Q: A tyrosine stands out from one helix of the target, an ArsR family transcriptional regulator, with a phenylalanine and several charged side chains nearby. What does this surface want from a 67-residue helical minibinder?

The target sequence is: MAKTKTREITITESKGSFVLFKKPKSKKGKYDFEGLSALRKLLSNERAKIIHVIKTKSPKSIYELSKMLERDFKSVSSDIHLLERFGFVELVAEKTKKRVRHKPEIAVDNIIINVKI

The starting binder is: DDALDEAIERVWRKLERIVDAQGDPAKKKEIDDLSEGLFDALDTSPPEEDMAIFEEYKAEAIDIINQ

Structure prediction before any mutation:
């Protein structure tokens, strides 16, 4: 029996702005997580395509994913880390002969977005 | 930070082009595997480690070129 994994994101109004209820941590300090800005990036067709390719082709690394998408590695990596911070994707460490590589995997079945006024 | 990442990528692309010009399929496979490792390591490590990581991978790429 499979359990449905659901990630819930809440955006709330505070002093005339919409803000995230809990902000994800930045791995390299490059992200500025403002509620609507982050949400708009998450809901783009480019992120939807990333999710689709991960589901259907099971790339072994972000590098292989970037080649499948015909996109520059840095751009795809940025998108993957955004998806990871919100819990939509996880990076699974896999050991090779000399090194470790990280495989992107879908972490959720459903995403729920709540906007509290 | 972004300037460093861009410089690393430019140098790495030049190394890849050198290997491509040599026309050796075994070297091509080796450099592709190395590229996957490099970009994974840069992506998952703290940014202050990027240059040390790149120098290690660059040395291996030069070894491939000189085979």
């Amino acid at each position: 029996m499979a359990k449905t994994k659901t990630r819930e994101i809440t955006i709330t109004e505070s002093k005339g702005s919409f803000v995230l209820f809990k902000k994800p941590k930045s791995k390299k300090g490059k992200y500025d997580f403002e509620g609507l800005s982050a949400l708009r990036k998450l809901l783009s067709n480019e992120r939807a395509k990333i999710i689709h390719v991960i589901k259907t082709k099971s790339p072994k690394s972000i590098y292989e994913l970037s080649k499948m998408l015909e996109r520059d590695f840095k751009s795809v990596s940025s998108d993957i880390h955004l998806l990871e911070r919100f819990g939509f994707v996880e990076l699974v460490a896999e050991k090779t002969k000399k090194r470790v590589r990280h495989k992107p995997e879908i972490a959720v079945d459903n995403i729920i977005i709540n906007v509290k006024i | 930070d972004d300037a460093l990442d861009e410089a690393i990528e430019r140098v790495w692309r030049k190394l890849e082009r050198i290997v491509d010009a040599q026309g050796d399929p075994a070297k091509k496979k080796e450099i592709d595997d190395l590229s996957e490792g490099l970009f994974d390591a840069l992506d998952t490590s703290p940014p202050e480690e990027d240059m040390a990581i790149f120098e290690e991978y660059k040395a291996e790429a030069i070894d491939i070129i000189n085979q």

A: Comparing binder mutations helps to answer that, with each candidate built on and judged against the working design, the best one so far. All the structures and binding effects here come from computation, and none is measured.

Q: What happens on changing aspartate 32 to glutamine?

A: The predicted effect is strongly negative. Asp32, on the binder's second helix, only grazes target Tyr63, yet with glutamine the binder has no reliable placement on the target. So faint a contact does not explain the loss, and the start remains the working design.

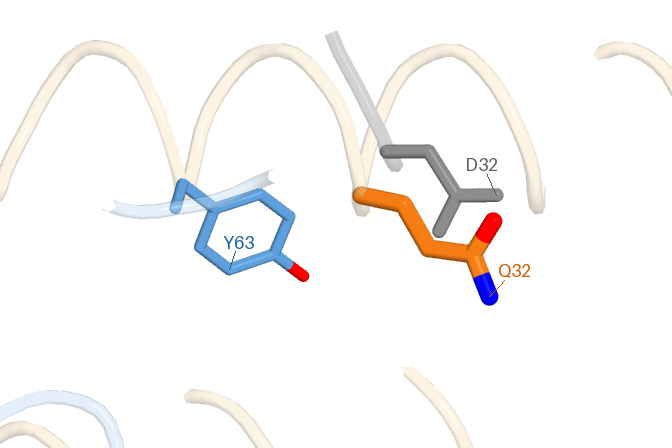
Aspartate 32 to glutamine is overlaid on the earlier pose near target Tyr63, with the old side chain gray, the new one orange and target residues blue. These views use one predicted model apiece and draw its polar contacts as dashes; the text follows the consensus of the predictions, so the two can differ.

Q: And leucine 42 to glycine?

A: This has a large negative predicted effect. Leu42, also on the second helix, makes no lasting target contact, but the docking becomes uncertain without it. Glycine removes a hydrophobic side chain and loosens helices, so the damage may be to the binder's own fold.

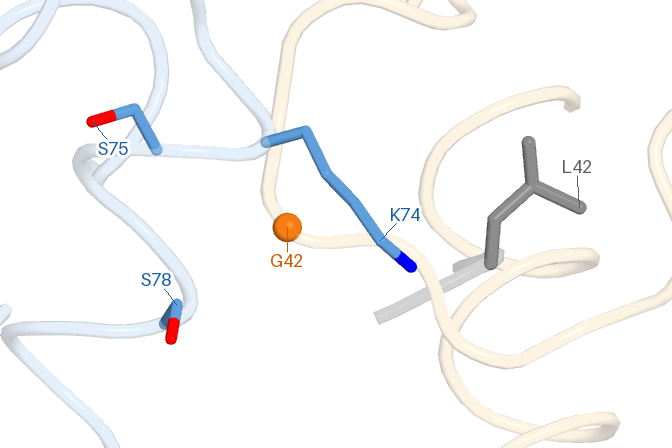
Leucine 42 to glycine is laid onto the earlier pose, with target Lys74, Ser75 and Ser78.

Q: What about aspartate 5 to valine together with threonine 44 to asparagine?

A: The predicted effect is strongly positive, and this becomes the working design. On the first helix, Val5 packs against target Lys74, where aspartate forms a salt bridge. On the second, Asn44 hydrogen-bonds to target His102, which threonine simply rests against. Binder Asp2 and Glu9 also settle against target Lys74 and Asp72 respectively, although binder Glu6 nears the like charge of Asp72. Closer seating of the first helix may help, but neither mutation can be credited alone.

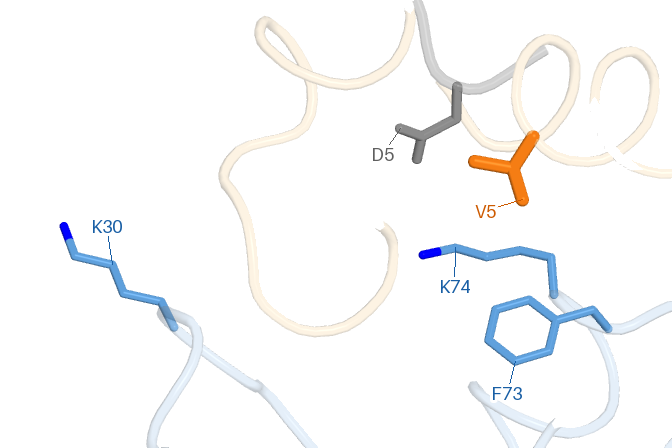
Aspartate 5 to valine appears with target Lys30, Phe73 and Lys74.

Q: How does arginine 13 to isoleucine fare with serine 35 to tyrosine?

A: The pair is strongly negative in the prediction, leaving no dependable pose. Binder Arg13, on the first helix, brushes target Tyr63, Ser66, Lys67 and Arg71, while Ser35, on the second, lies against that same tyrosine. A bulky ring could crowd this spot, though losing the arginine may matter too.

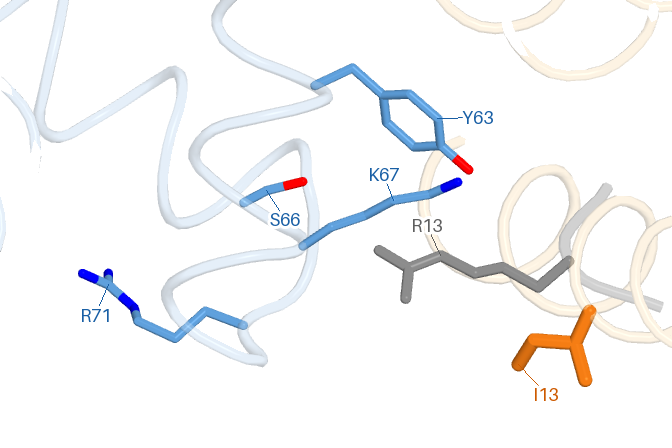
Arginine 13 to isoleucine is overlaid on the earlier pose beside target Tyr63, Ser66, Lys67 and Arg71.

Q: What does arginine 13 to glutamate do by itself?

A: Its predicted effect is large and negative. Arginine's light contacts disappear, and glutamate finds no stable partner. Charge reversal may be unfavorable near target Asp72 and the binder's own acidic residues, despite the basic target side chains nearby.

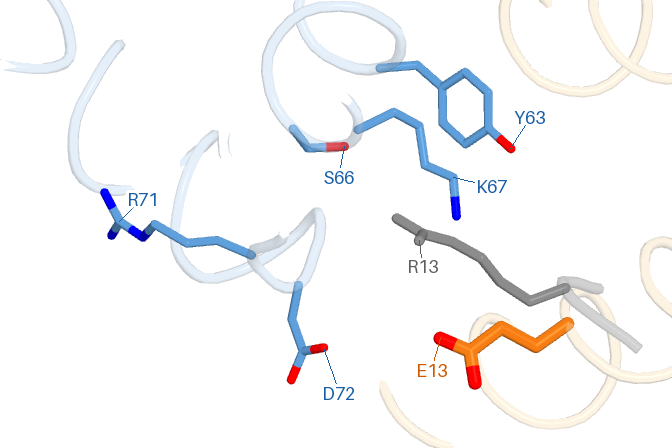
Arginine 13 to glutamate is shown among target Tyr63, Ser66, Lys67, Arg71 and Asp72.

Q: And valine 5 to phenylalanine?

A: Here the predicted effect is negative. The ring reaches target Phe73 as well as Lys74, but binder Asp2 and Glu9 lose their packing against target Lys74 and Asp72. The larger side chain seems to gain its contact at its neighbors' expense, and Val5 stays.

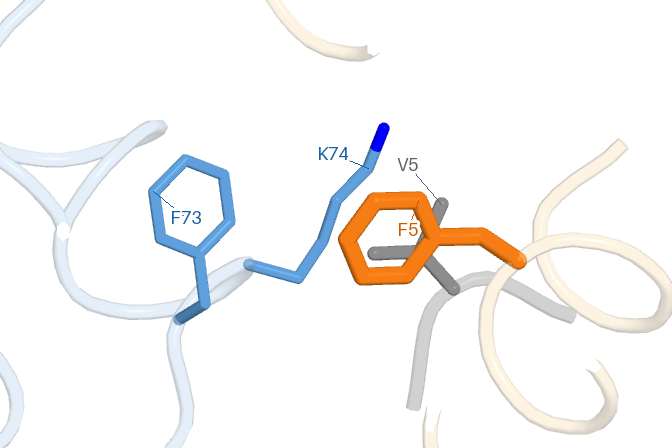
Valine 5 to phenylalanine is drawn with target Phe73 and Lys74.

Q: What comes of aspartate 2 to glutamine?

A: The predicted effect is neutral, so Asp2 is kept. Either side chain, near the beginning of the first helix, leans on target Lys74, which suggests that this contact does not need a negative charge.

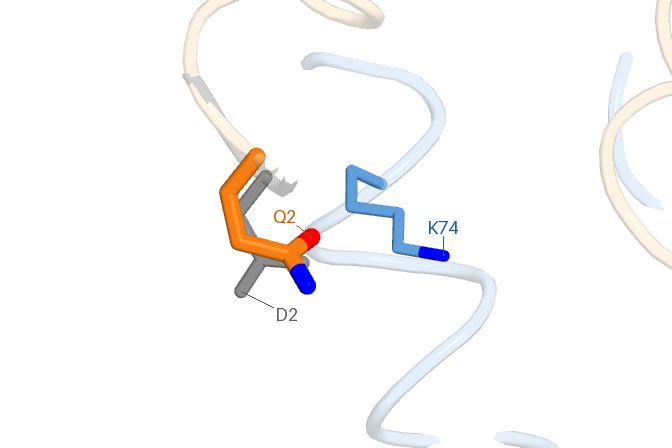
Aspartate 2 to glutamine appears beside target Lys74.

Q: How about arginine 13 to asparagine with phenylalanine 39 to tyrosine?

A: Together they have a negative predicted effect. Asn13 holds no regular target contact. Tyr39, on the second helix, lies against target Tyr63 and Phe73 as phenylalanine does, but the first helix loses some packing on target Asp72 and Lys74. Either the lost arginine or the added hydroxyl could be responsible.

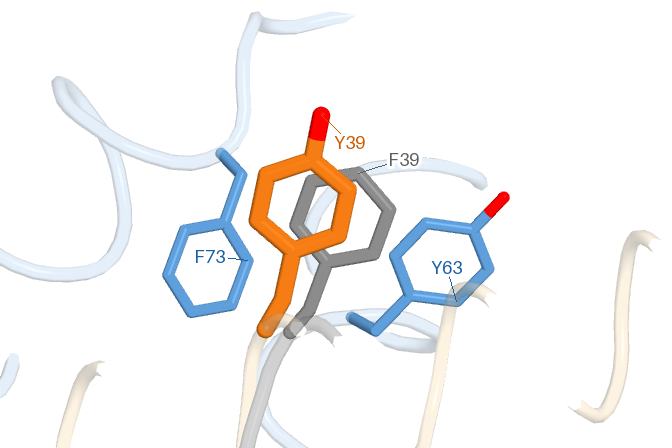
Phenylalanine 39 to tyrosine is shown with target Tyr63 and Phe73.

Q: And glutamate 9 to methionine with tryptophan 12 to glutamate?

A: A strongly negative effect is predicted for these first-helix mutations. Glu9 packs against target Asp72 and Phe73 and hydrogen-bonds to the Phe73 backbone; methionine gives that up and touches target Lys74. Position 12 only skims target Tyr63 either way. The lost hydrogen bond is a plausible cause, but tryptophan may also support the binder's fold.

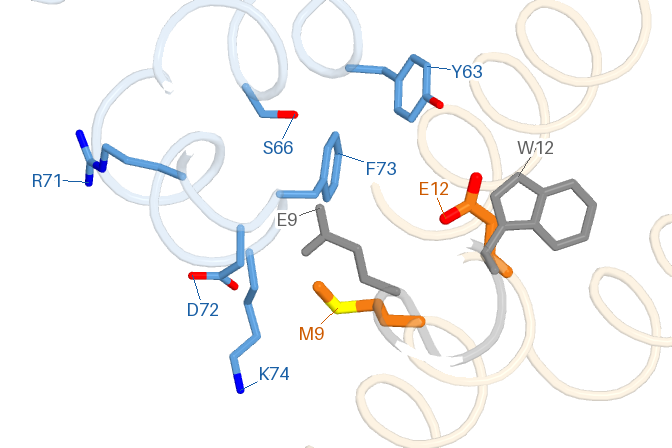
Glutamate 9 to methionine and tryptophan 12 to glutamate appear with target residues including Tyr63, Asp72, Phe73 and Lys74.

Q: What about glutamate 16 to aspartate plus glutamate 36 to leucine?

A: The predicted effect is strongly negative, and no convincing complex emerges. From the first helix, Glu16 hydrogen-bonds to target Tyr63 and forms a salt bridge with target Lys67; from the second, Glu36 hydrogen-bonds to target Ser61. Aspartate may fall short, and leucine's side chain cannot hydrogen-bond, but their shares cannot be separated.

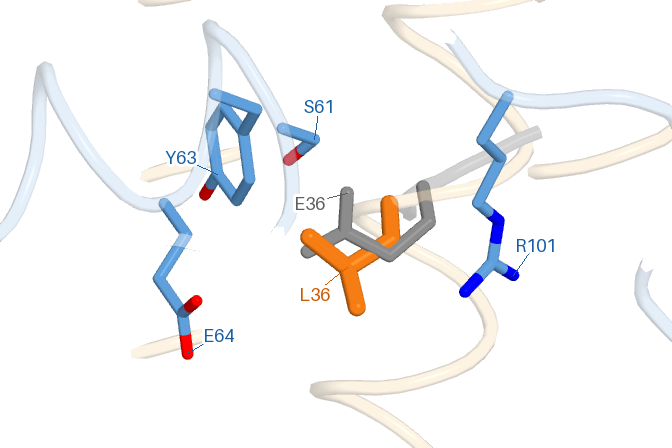
Glutamate 36 to leucine is drawn near target Ser61, Tyr63, Glu64 and Arg101.

Q: How does glutamate 6 to leucine fare?

A: It has a positive predicted effect and joins the working design. Glu6, on the first helix, puts a negative charge close to target Asp72, whereas leucine packs against that residue. The gain probably comes from replacing repulsion with an uncharged contact.

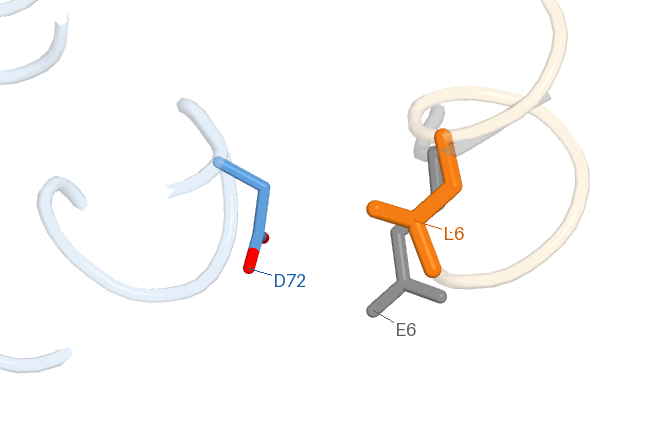
Glutamate 6 to leucine is shown next to target Asp72.

Q: And glutamate 16 to glutamine?

A: That is predicted to be strongly negative. Glutamine keeps the hydrogen bond to target Tyr63 but loses both the packing on its ring and the salt bridge to target Lys67. A new bridge between binder Arg13 and target Asp72 does not compensate. Since glutamine and glutamate are similar in size, charge looks important here.

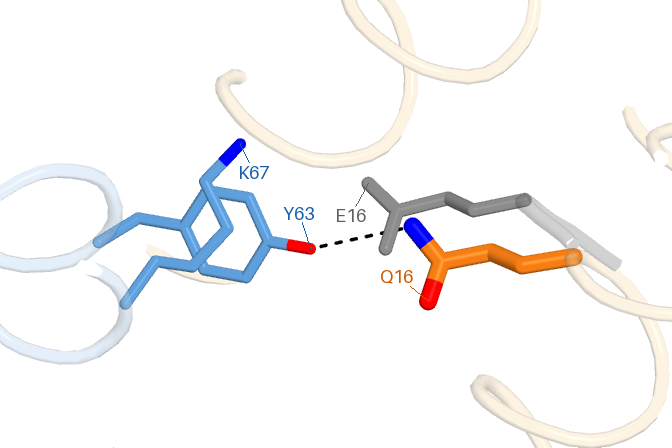
Glutamate 16 to glutamine appears with target Tyr63 and Lys67.

Q: What does serine 35 to leucine do?

A: The prediction shows a large negative effect. Leucine still meets target Tyr63, but the binder shifts, and its Asp2, Val5 and Leu6 lose their hold on target Lys74 and Asp72. Extra bulk on the second helix apparently levers the first away.

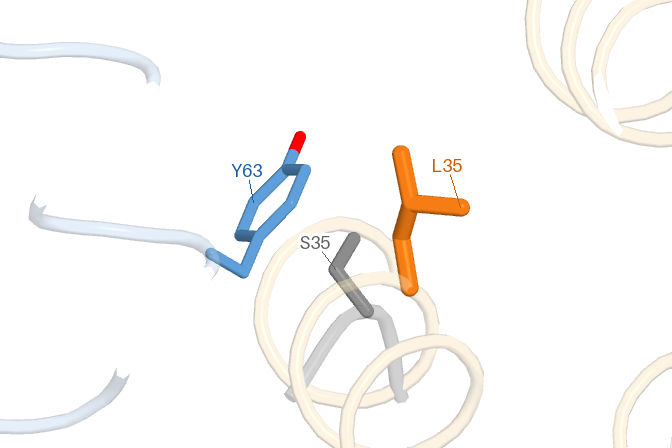
Serine 35 to leucine is drawn beside target Tyr63.

Q: What about phenylalanine 39 to tyrosine alone?

A: On this working design, its predicted effect is strongly negative. The ring remains against target Tyr63 and Phe73, yet the pose moves and binder Asp2, Val5 and Leu6 again lose their packing. The only addition is a hydroxyl, which may lack room or a polar partner in this aromatic patch.

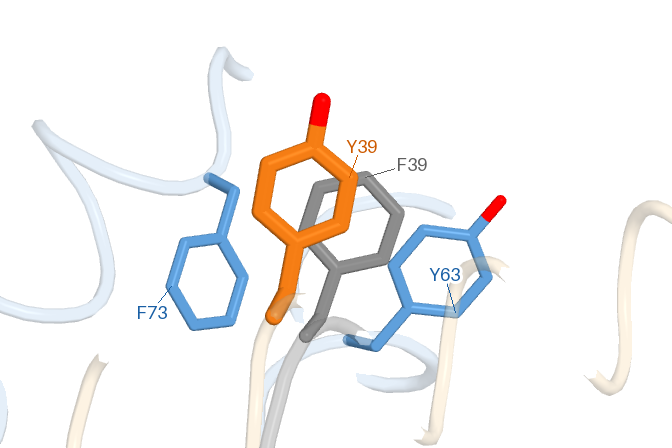
Phenylalanine 39 to tyrosine appears alongside target Tyr63 and Phe73.

Q: And aspartate 2 to glutamate with aspartate 43 to tyrosine?

A: This candidate's predicted effect is negative. Position 2 keeps touching target Lys74. Asp43, on the second helix, hydrogen-bonds to target Ser77 and His81. Tyrosine reaches further, to target Ile62, Ile80 and Leu91, and bonds to target His81 and Glu84, but the Ser77 bond goes, as does binder Glu16's salt bridge. A broader contact need not be a better one, though the pairing leaves the cause open.

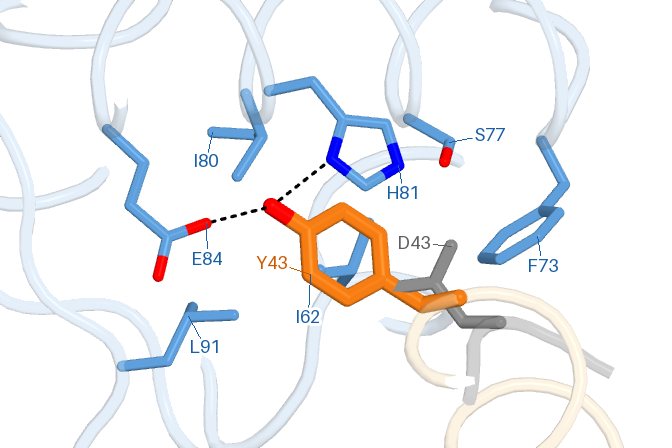
Aspartate 43 to tyrosine is shown among target Ile62, Phe73, Ser77, Ile80, His81, Glu84 and Leu91.

Q: How does glutamate 16 to lysine turn out?

A: Strongly negative, according to the prediction. Lysine still hydrogen-bonds to target Tyr63, but it sets a positive charge beside target Lys67 in place of the salt bridge. As with glutamine, the hydrogen bond alone seems insufficient.

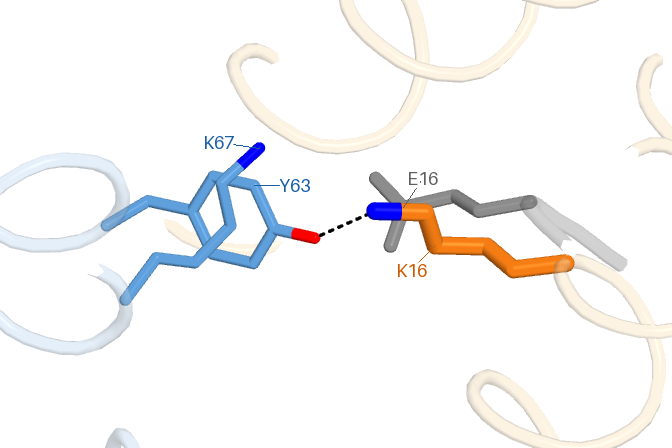
Glutamate 16 to lysine is drawn with target Tyr63 and Lys67.

Q: What about serine 35 to alanine with phenylalanine 39 to aspartate?

A: Their predicted effect is large and negative, and the binder cannot be placed with confidence. Both original residues lie against target Tyr63, and Phe39 also meets target Phe73. Putting a charge into that aromatic patch is the likelier problem, but alanine's part is not isolated.

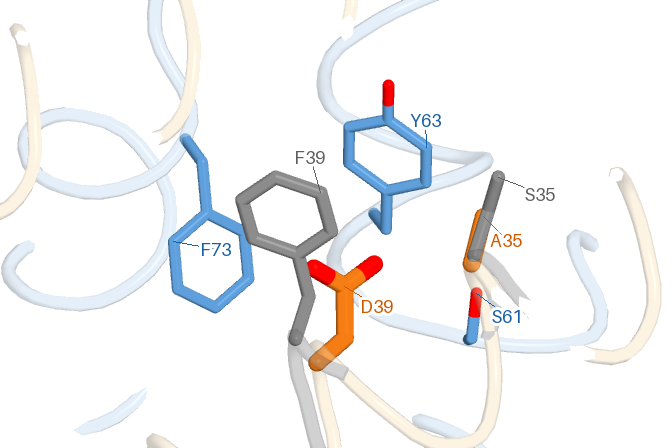
Serine 35 to alanine and phenylalanine 39 to aspartate are overlaid on the earlier pose near target Ser61, Tyr63 and Phe73.

Q: And glutamate 36 to aspartate?

A: A positive effect is predicted, and the working design takes on this mutation. Aspartate preserves the hydrogen bond to target Ser61, packs against target Ser61 and Arg101, and forms a salt bridge with that arginine. Binder Asp33 also pairs with it, and binder Glu9 gains contact with target Tyr63. The shorter acid may let the surfaces fit more closely.

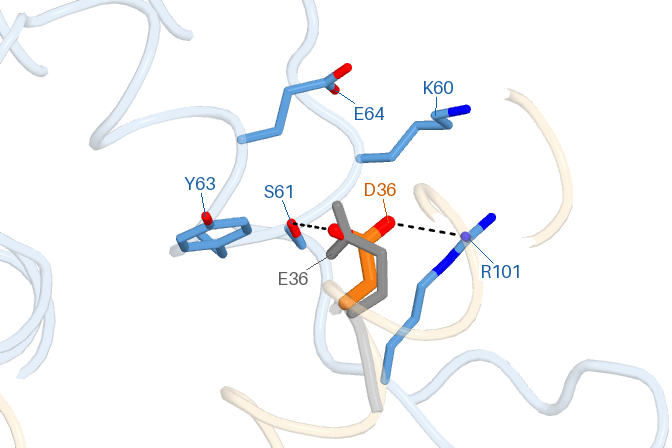
Glutamate 36 to aspartate appears with target Lys60, Ser61, Tyr63, Glu64 and Arg101.

Q: What comes of isoleucine 31 to leucine with aspartate 50 to tyrosine?

A: The predicted effect is essentially neutral, and neither is carried forward. Position 31, on the second helix, makes no persistent target contact with either side chain. On the third, Asp50 has none and Tyr50 merely brushes target Lys74, so both positions appear peripheral.

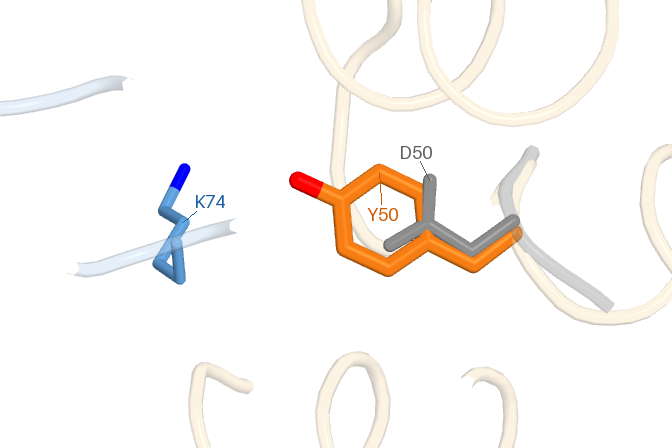
Aspartate 50 to tyrosine is shown near target Lys74.

Q: Which design ranks highest overall?

A: It is the one combining aspartate 5 to valine, threonine 44 to asparagine, glutamate 6 to leucine and glutamate 36 to aspartate. Relative to the start, the predicted effect is strongly positive, and the interface is modelled with confidence.

Its sequence is: DDALVLAIERVWRKLERIVDAQGDPAKKKEIDDLSDGLFDALDNSPPEEDMAIFEEYKAEAIDIINQ

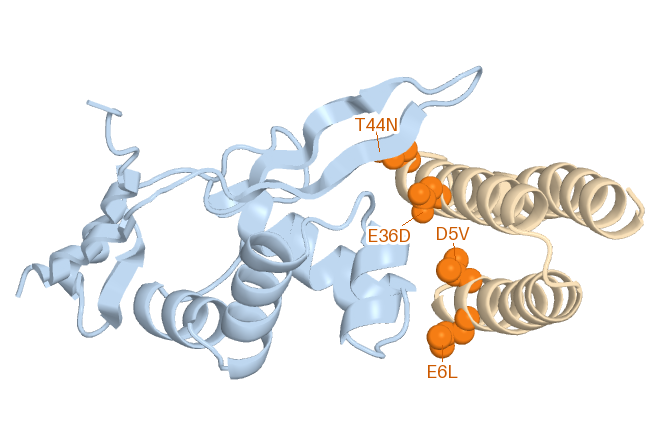
The whole complex shows the target in pale blue and the binder in pale orange, with side chains that differ from the start as orange spheres.

Q: So what does this target want from a binder?

A: The predictions favor a close fit around target Tyr63 and Phe73. The binder supplies it with phenylalanine at 39, a small residue such as serine at 35, and arginine at 13, which in the best design hydrogen-bonds to that tyrosine. Glutamate at 16 engages both target Tyr63 and Lys67, while glutamate at 9 bonds to the target Phe73 backbone.

Around this center, they favor short acids along the second helix: Asp33 and Asp36 for target Arg101, Asp40 for target His102, and Asp43 for target Ser77 and His81. Binder Tyr57 and Glu60 meet target Arg99, although positions 33, 40, 57 and 60 are supported only by modelled contacts. On the first helix, leucine at 6 suits target Asp72 better than an acid does. Val5 and Asn44 are favored as a pair, though neither keeps a steady target contact in the best design.

The predictions disfavor bulk at 35, a large ring at 5, a hydroxyl on the ring at 39, loss of the negative charge at 16 and charge reversal at 13. They also favor keeping binder Asp32 and Leu42, where mutations are costly despite little or no contact with the target.